Scientist: The target is the type II secretion system protein GspG C-terminal domain-containing protein from Pseudoalteromonas luteoviolacea: MITSLFGNQTDKDVSRVLKIAEALAIYHTKPSNNLADLNALKTLTELHPELLNTVPLDKWGSPFEYRYLTHSPLTFMIYSSGSIRQNNTFTFYLFREENNRFIMAKVES

The starting nanobody, numbered sequentially along its chain, is: QVQLVESGGGLVQAGGSLRLSCAASGRTSDIAAMAWFRRAPGKEREFVAAIFWESGSTYYTDSVKGRFTISRDHAKNTVSLQMNSLRPEDTAVYYCAALTTLGVREELYWSWGQGTRVTVSA

Predicted structure:
Amino acid sequence: MITSLFGNQTDKDVSRVLKIAEALAIYHTKPSNNLADLNALKTLTELHPELLNTVPLDKWGSPFEYRYLTHSPLTFMIYSSGSIRQNNTFTFYLFREENNRFIMAKVES
Amino acid sequence: QVQLVESGGGLVQAGGSLRLSCAASGRTSDIAAMAWFRRAPGKEREFVAAIFWESGSTYYTDSVKGRFTISRDHAKNTVSLQMNSLRPEDTAVYYCAALTTLGVREELYWSWGQGTRVTVSA
């Protein structure tokens, strides 16, 4: 199921996920910065605290995680385990690069 | 939509300085970050500098660190690039870019200006 994030501006998890995505988008602008080699958000905070200072937590206190998926098109996901523990629902945020934009979809299962 | 207009380019001798400006208009509340890219003749567009709109945190490509400073003016919705100690290899068309979201953050995308030419002569 893909849920539109349109109109949900008070969702703190969305804001935290978007801050991660903003950092990744800027990181991606340099050719020497390879999203496929970035295995954890903690690594990003250690290498480039100016882009992302700390690994954000979801609203239940679990850290967000990052996973690179494909190169062409560039895709990655941001996820956390808090919703599984609390609601028995896995939630993740799928990003795909298309025409110089990252398109985000929230997915719940 | 966000519209971006650059200004401040020109011809300068090596060792000189220039200040570029970029004015943002339209849906400027959607801007997450502003950046400068450049394209030298015959080359791909490359990243130069970025500034996060709310935090003011900055990020630079290695070749410009210590020489270029990116800054923002929230009240005027402008970003500037102060370029000091210019070198002939800084010659390029400089593009302002904005990393923006649509409304409720369904996507992140780059909006681009038309570019301003900087020529650094020996």

Colleague: Every structure and every effect on binding here is a computed prediction, not a measurement.

Scientist: What does F52G, in the binder's CDR2, do?

Colleague: Predicted binding is greatly reduced. F52 rests against the target's E22, I26 and L51, and with glycine the model cannot place the binder reliably. The ring probably supplies needed hydrophobic contact, so F52 stays.

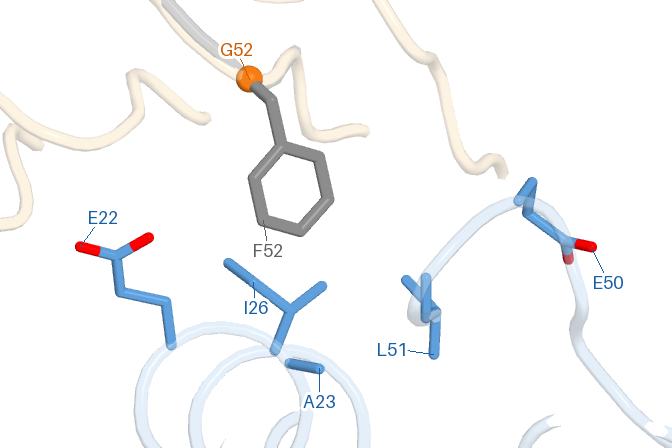
F52G laid onto the earlier pose, with the old side chain gray, the new residue orange, and target E22, A23, I26, E50 and L51 blue. Throughout, dashed lines are the polar contacts of just the one model drawn; the text follows the consensus of the predictions, so the two can differ.

Scientist: And L108I, in CDR3?

Colleague: The calculation strongly favors it. Both residues touch target A21 and E22 and form a backbone hydrogen bond with target F102, but isoleucine also reaches L18. Elsewhere, binder W110 gains contact with target T29, while binder F52 loses E22. Branching nearer the backbone may fit this helix face better. This mutant becomes the best design so far.

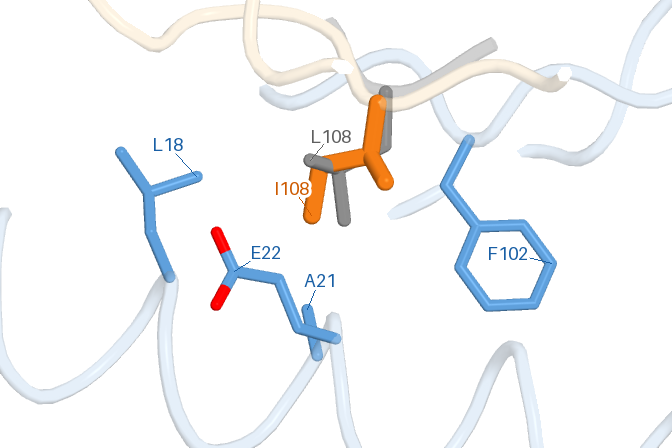
L108I beside target L18, A21, E22 and F102.

Scientist: What about A50G and Y59G together, in CDR2?

Colleague: That mutant is far less likely to bind, by the model, and has no dependable pose. Binder A50 touches target I26, while Y59 spans I26, K30, H48, E50 and L51 and hydrogen-bonds to N33. Glycines remove both side chains, though we can't separate their effects.

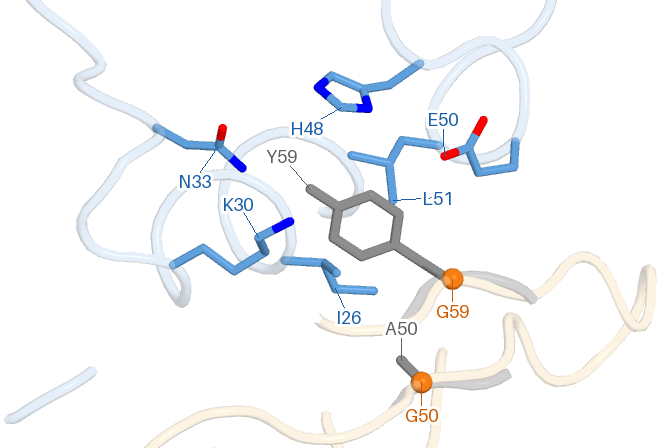
A50G and Y59G laid onto the earlier pose, near target I26, K30, N33, H48, E50 and L51.

Scientist: How does G103T fare in CDR3?

Colleague: Predicted binding is essentially unchanged. Glycine has no consistent contact, whereas threonine meets target L18. That added contact brings no clear benefit, so the mutation isn't kept.

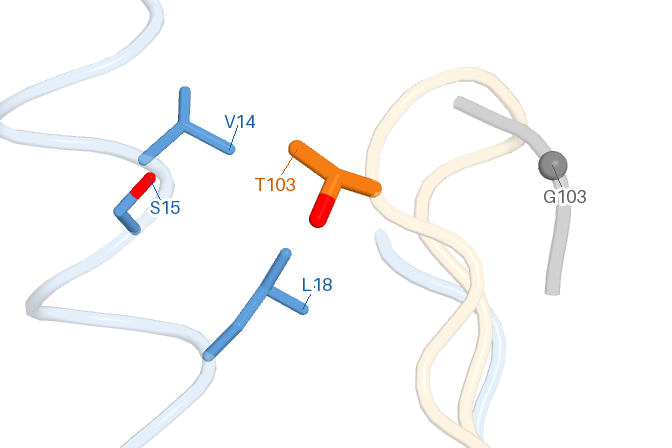
G103T near target V14, S15 and L18, with the old binder laid onto the new pose.

Scientist: And R105I, in the same loop?

Colleague: The predicted effect is negative. Although R105 touches target L18 in the starting design, it has no stable contact in the best design so far, and isoleucine makes none either. The contacts don't explain this result. Arginine stays.

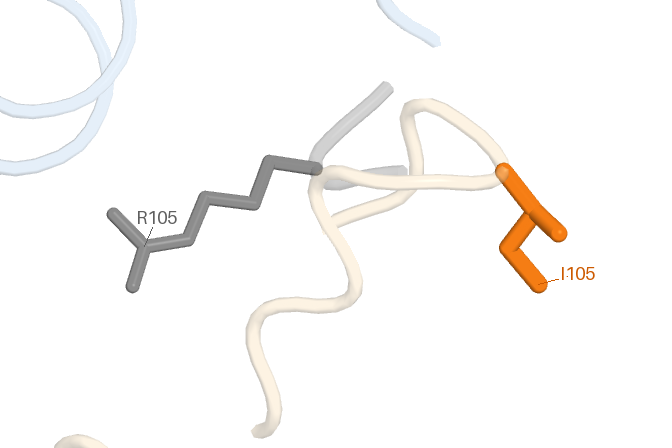
R105I, with the old binder laid onto the new pose and no target residue close enough to draw.

Scientist: What happens with Y59D?

Colleague: It is strongly disfavored by the calculation. Aspartate forms a salt bridge with target K30 and still touches E50, but gives up tyrosine's other contacts. It also puts a negative charge beside the negative E50. Lost packing and repulsion plausibly outweigh the salt bridge.

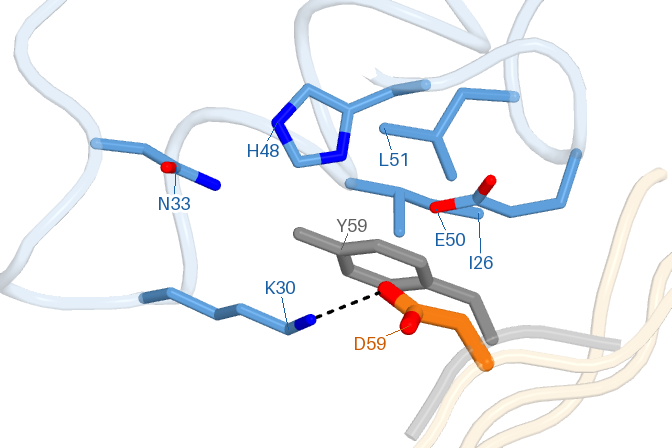
Y59D among target I26, K30, N33, H48, E50 and L51.

Scientist: Suppose A50V comes with Y59Q?

Colleague: Predicted binding drops sharply, and no convincing complex emerges. Valine adds bulk where alanine meets target I26, and glutamine lacks the flat ring that covers the neighboring patch. Either mutation, or both, could be responsible.

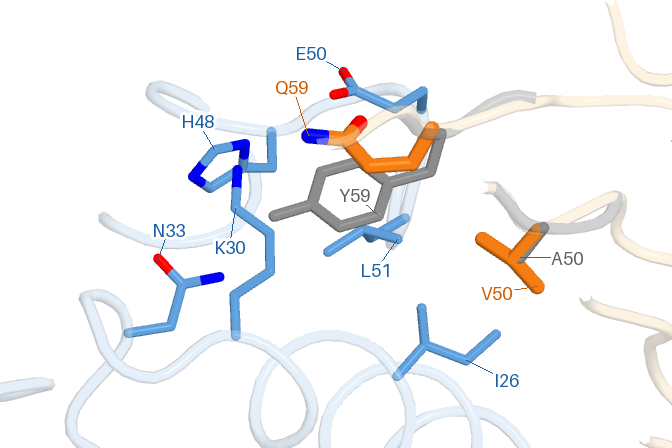
A50V and Y59Q laid onto the earlier pose, near target I26, K30, N33, H48, E50 and L51.

Scientist: What does the model make of Y59F?

Colleague: Predicted binding is reduced. Phenylalanine preserves tyrosine's packing, but has no hydroxyl to hydrogen-bond with target N33. The bond from binder S57 to the backbone of target E50 also disappears. This suggests the hydroxyl contributes something beyond the ring, perhaps by helping to seat CDR2.

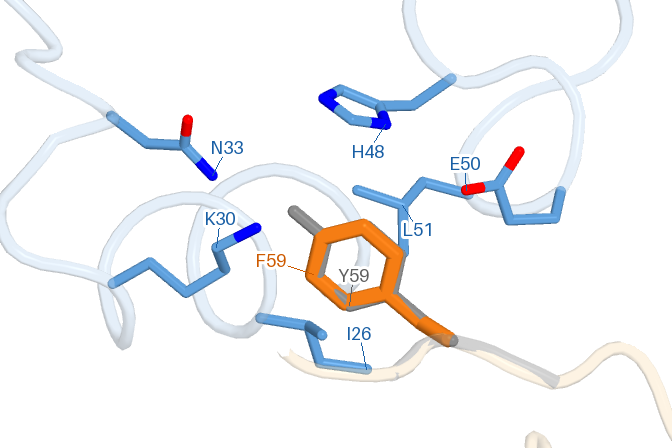
Y59F among target I26, K30, N33, H48, E50 and L51.

Scientist: And Y59T?

Colleague: The calculation disfavors it. Of tyrosine's target partners, the short threonine retains only L51. The backbone of binder Y60 gains a hydrogen bond to target K30, but binder A50 loses I26. The new bond apparently can't make up for the lost coverage.

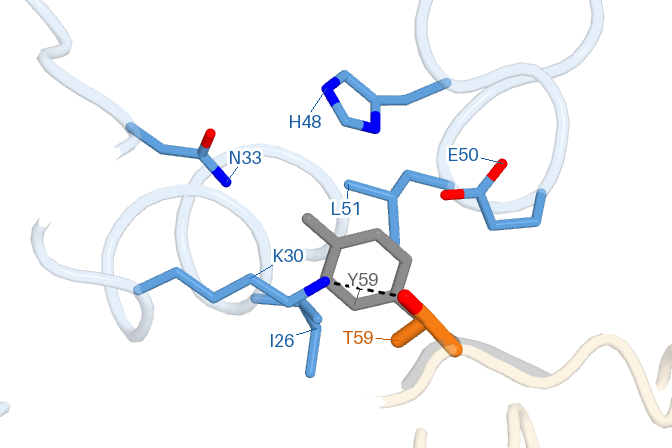
Y59T with target I26, K30, N33, H48, E50 and L51.

Scientist: Over in CDR3, what does Y109Q do?

Colleague: Its predicted effect is strongly negative. Glutamine lies against target R101, as tyrosine does, but the binder shifts. In CDR2, A50 loses target I26 and S57 loses its bond to the target's E50 backbone. An aromatic ring offers arginine a broad surface, which may help hold the whole binder's orientation.

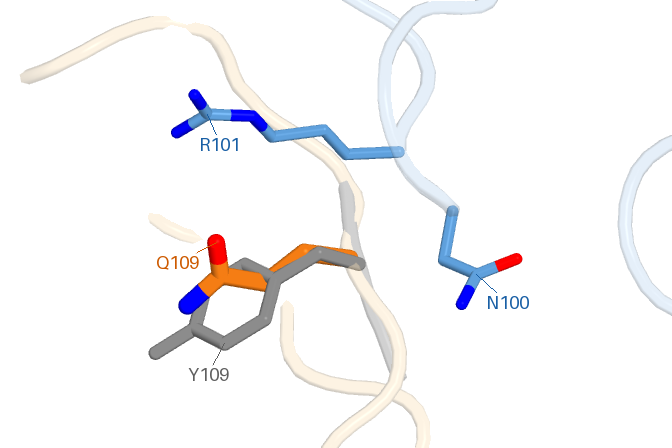
Y109Q beside target N100 and R101.

Scientist: How about Y59L?

Colleague: By the model, this mutant is much less likely to bind, and its placement is uncertain. Leucine has neither tyrosine's ring nor its hydroxyl for target N33. Since the smaller, polar threonine costs less, hydrophobic bulk alone seems not to be what this position needs.

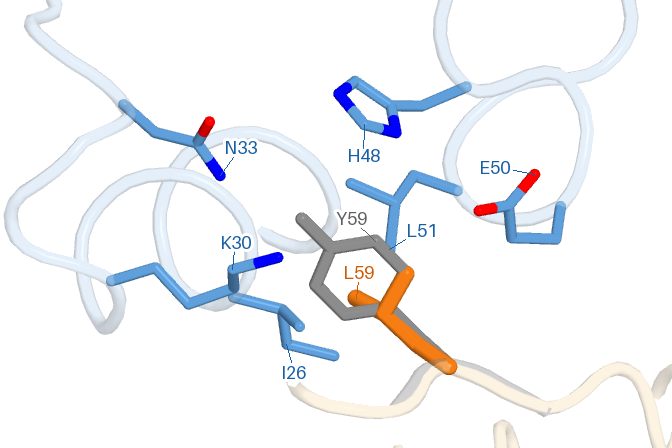
Y59L laid onto the earlier pose, near target I26, K30, N33, H48, E50 and L51.

Scientist: And A50Y on its own?

Colleague: Predicted binding is greatly reduced, with no trustworthy pose. Alanine's methyl already reaches target I26, which binder F52 and Y59 also touch, so another ring probably overcrowds the spot. The best design so far still carries only L108I.

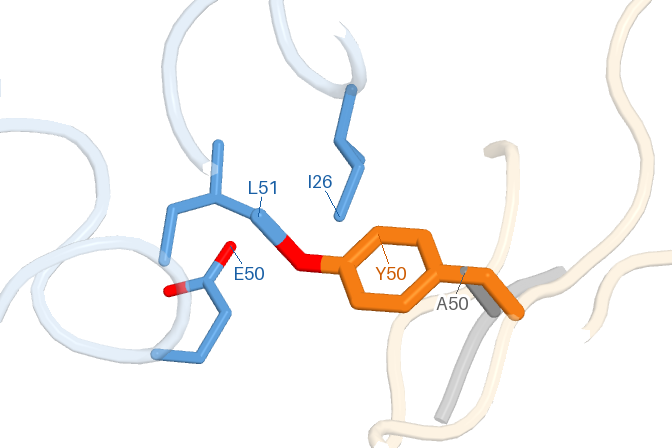
A50Y near target I26, E50 and L51.

Scientist: What comes of E106G, in CDR3?

Colleague: Predicted binding is greatly improved. Glutamate leans on target M104 and shares a backbone hydrogen bond with it, and glycine keeps only the bond. The contacts alone don't explain the gain, though glycine's flexibility might let the backbones pair with less strain. E106G joins L108I in the best design so far.

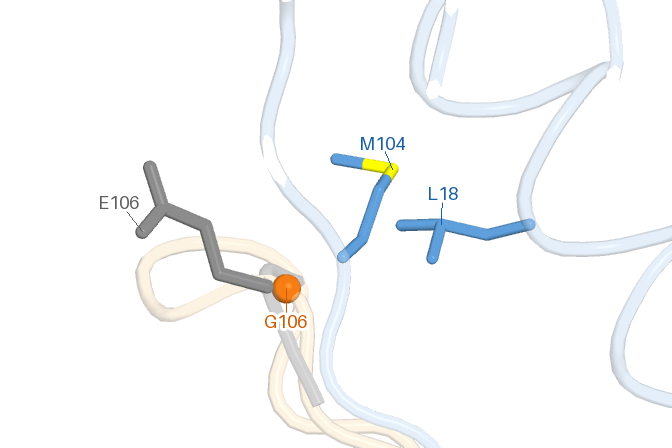
E106G near target L18 and M104.

Scientist: From there, what does I108T do?

Colleague: The calculation heavily disfavors it and settles on no reliable arrangement. Isoleucine fits against target L18, A21 and E22 while its backbone bonds to F102. Threonine branches similarly but is smaller and polar, which likely suits this mostly nonpolar contact poorly. I108 stays.

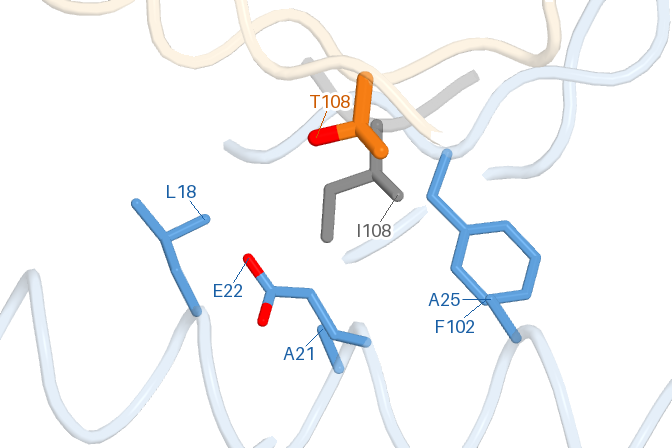
I108T laid onto the earlier pose, near target L18, A21, E22, A25 and F102.

Scientist: And W110Y, also in CDR3?

Colleague: The predicted effect is large and negative. Tryptophan covers target I26 and T29, whereas the tyrosine mutant can't be positioned with confidence. Its smaller ring may fail to fill the same space, so W110 is retained.

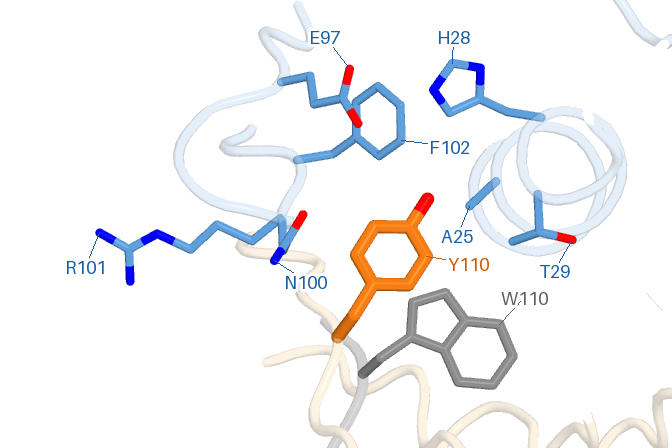
W110Y near target A25, H28, T29, E97, N100, R101 and F102.

Scientist: What about T100I with G103E, both in CDR3?

Colleague: That mutant is more likely to bind, by the model. Binder position 100 makes no lasting target contact before or after. G103 only grazes target L18, while glutamate rests against L18 and S15 and hydrogen-bonds to S15. Its length and polar tip could explain the gain, but neither mutation appears alone, so neither gets sole credit. Both are kept.

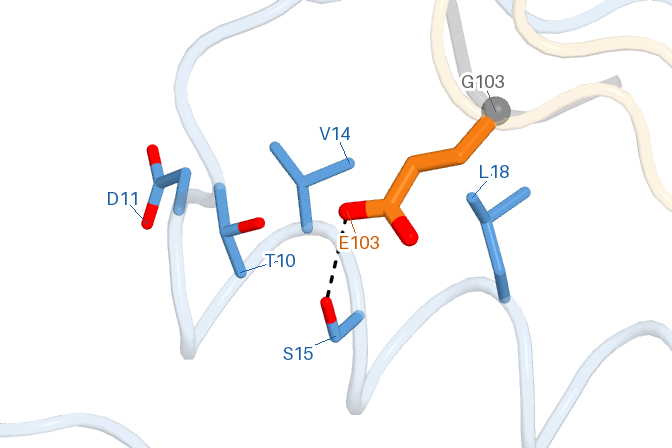
G103E near target T10, D11, V14, S15 and L18.

Scientist: Which design ranks highest overall?

Colleague: The one carrying T100I, G103E, E106G and L108I, whose predicted binding is far better than the start's and whose interface is confidently modelled: QVQLVESGGGLVQAGGSLRLSCAASGRTSDIAAMAWFRRAPGKEREFVAAIFWESGSTYYTDSVKGRFTISRDHAKNTVSLQMNSLRPEDTAVYYCAALITLEVRGEIYWSWGQGTRVTVSA

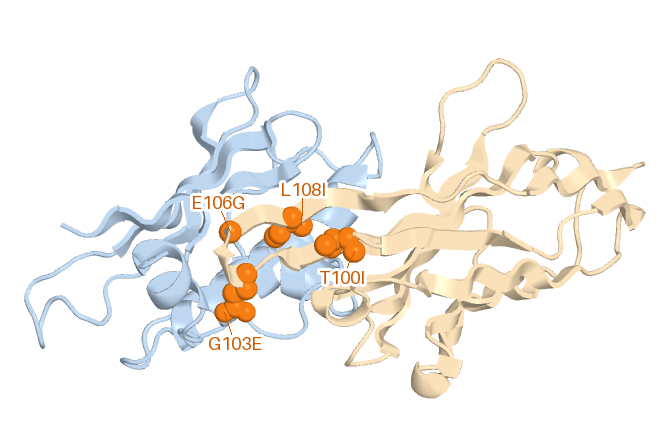
The whole final complex, with the target pale blue, the binder pale orange and side chains that differ from the start as orange spheres.

Scientist: So what does this target want from a binder?

Colleague: The predictions favor close packing along the target helix bearing L18, E22, I26 and T29. In the binder's CDR2, that means aromatic F52, small A50, and tyrosine at 59, with both its ring and its hydroxyl. Framework residues F37 and F47 also touch target T29, though no mutant tests them.

In CDR3, the predictions favor isoleucine at 108, tryptophan at 110, and tyrosine at 109 against target R101, which also forms a salt bridge with binder E107. They prefer glycine over glutamate at 106, with the backbone bonds to target F102 and M104 intact, and they favor I100 and E103 as a pair.

By the model, the things to avoid are stripping or shrinking the aromatics at 52, 59, 109 and 110, putting a large ring at 50, making 108 polar, and placing an acid at 59 beside target E50.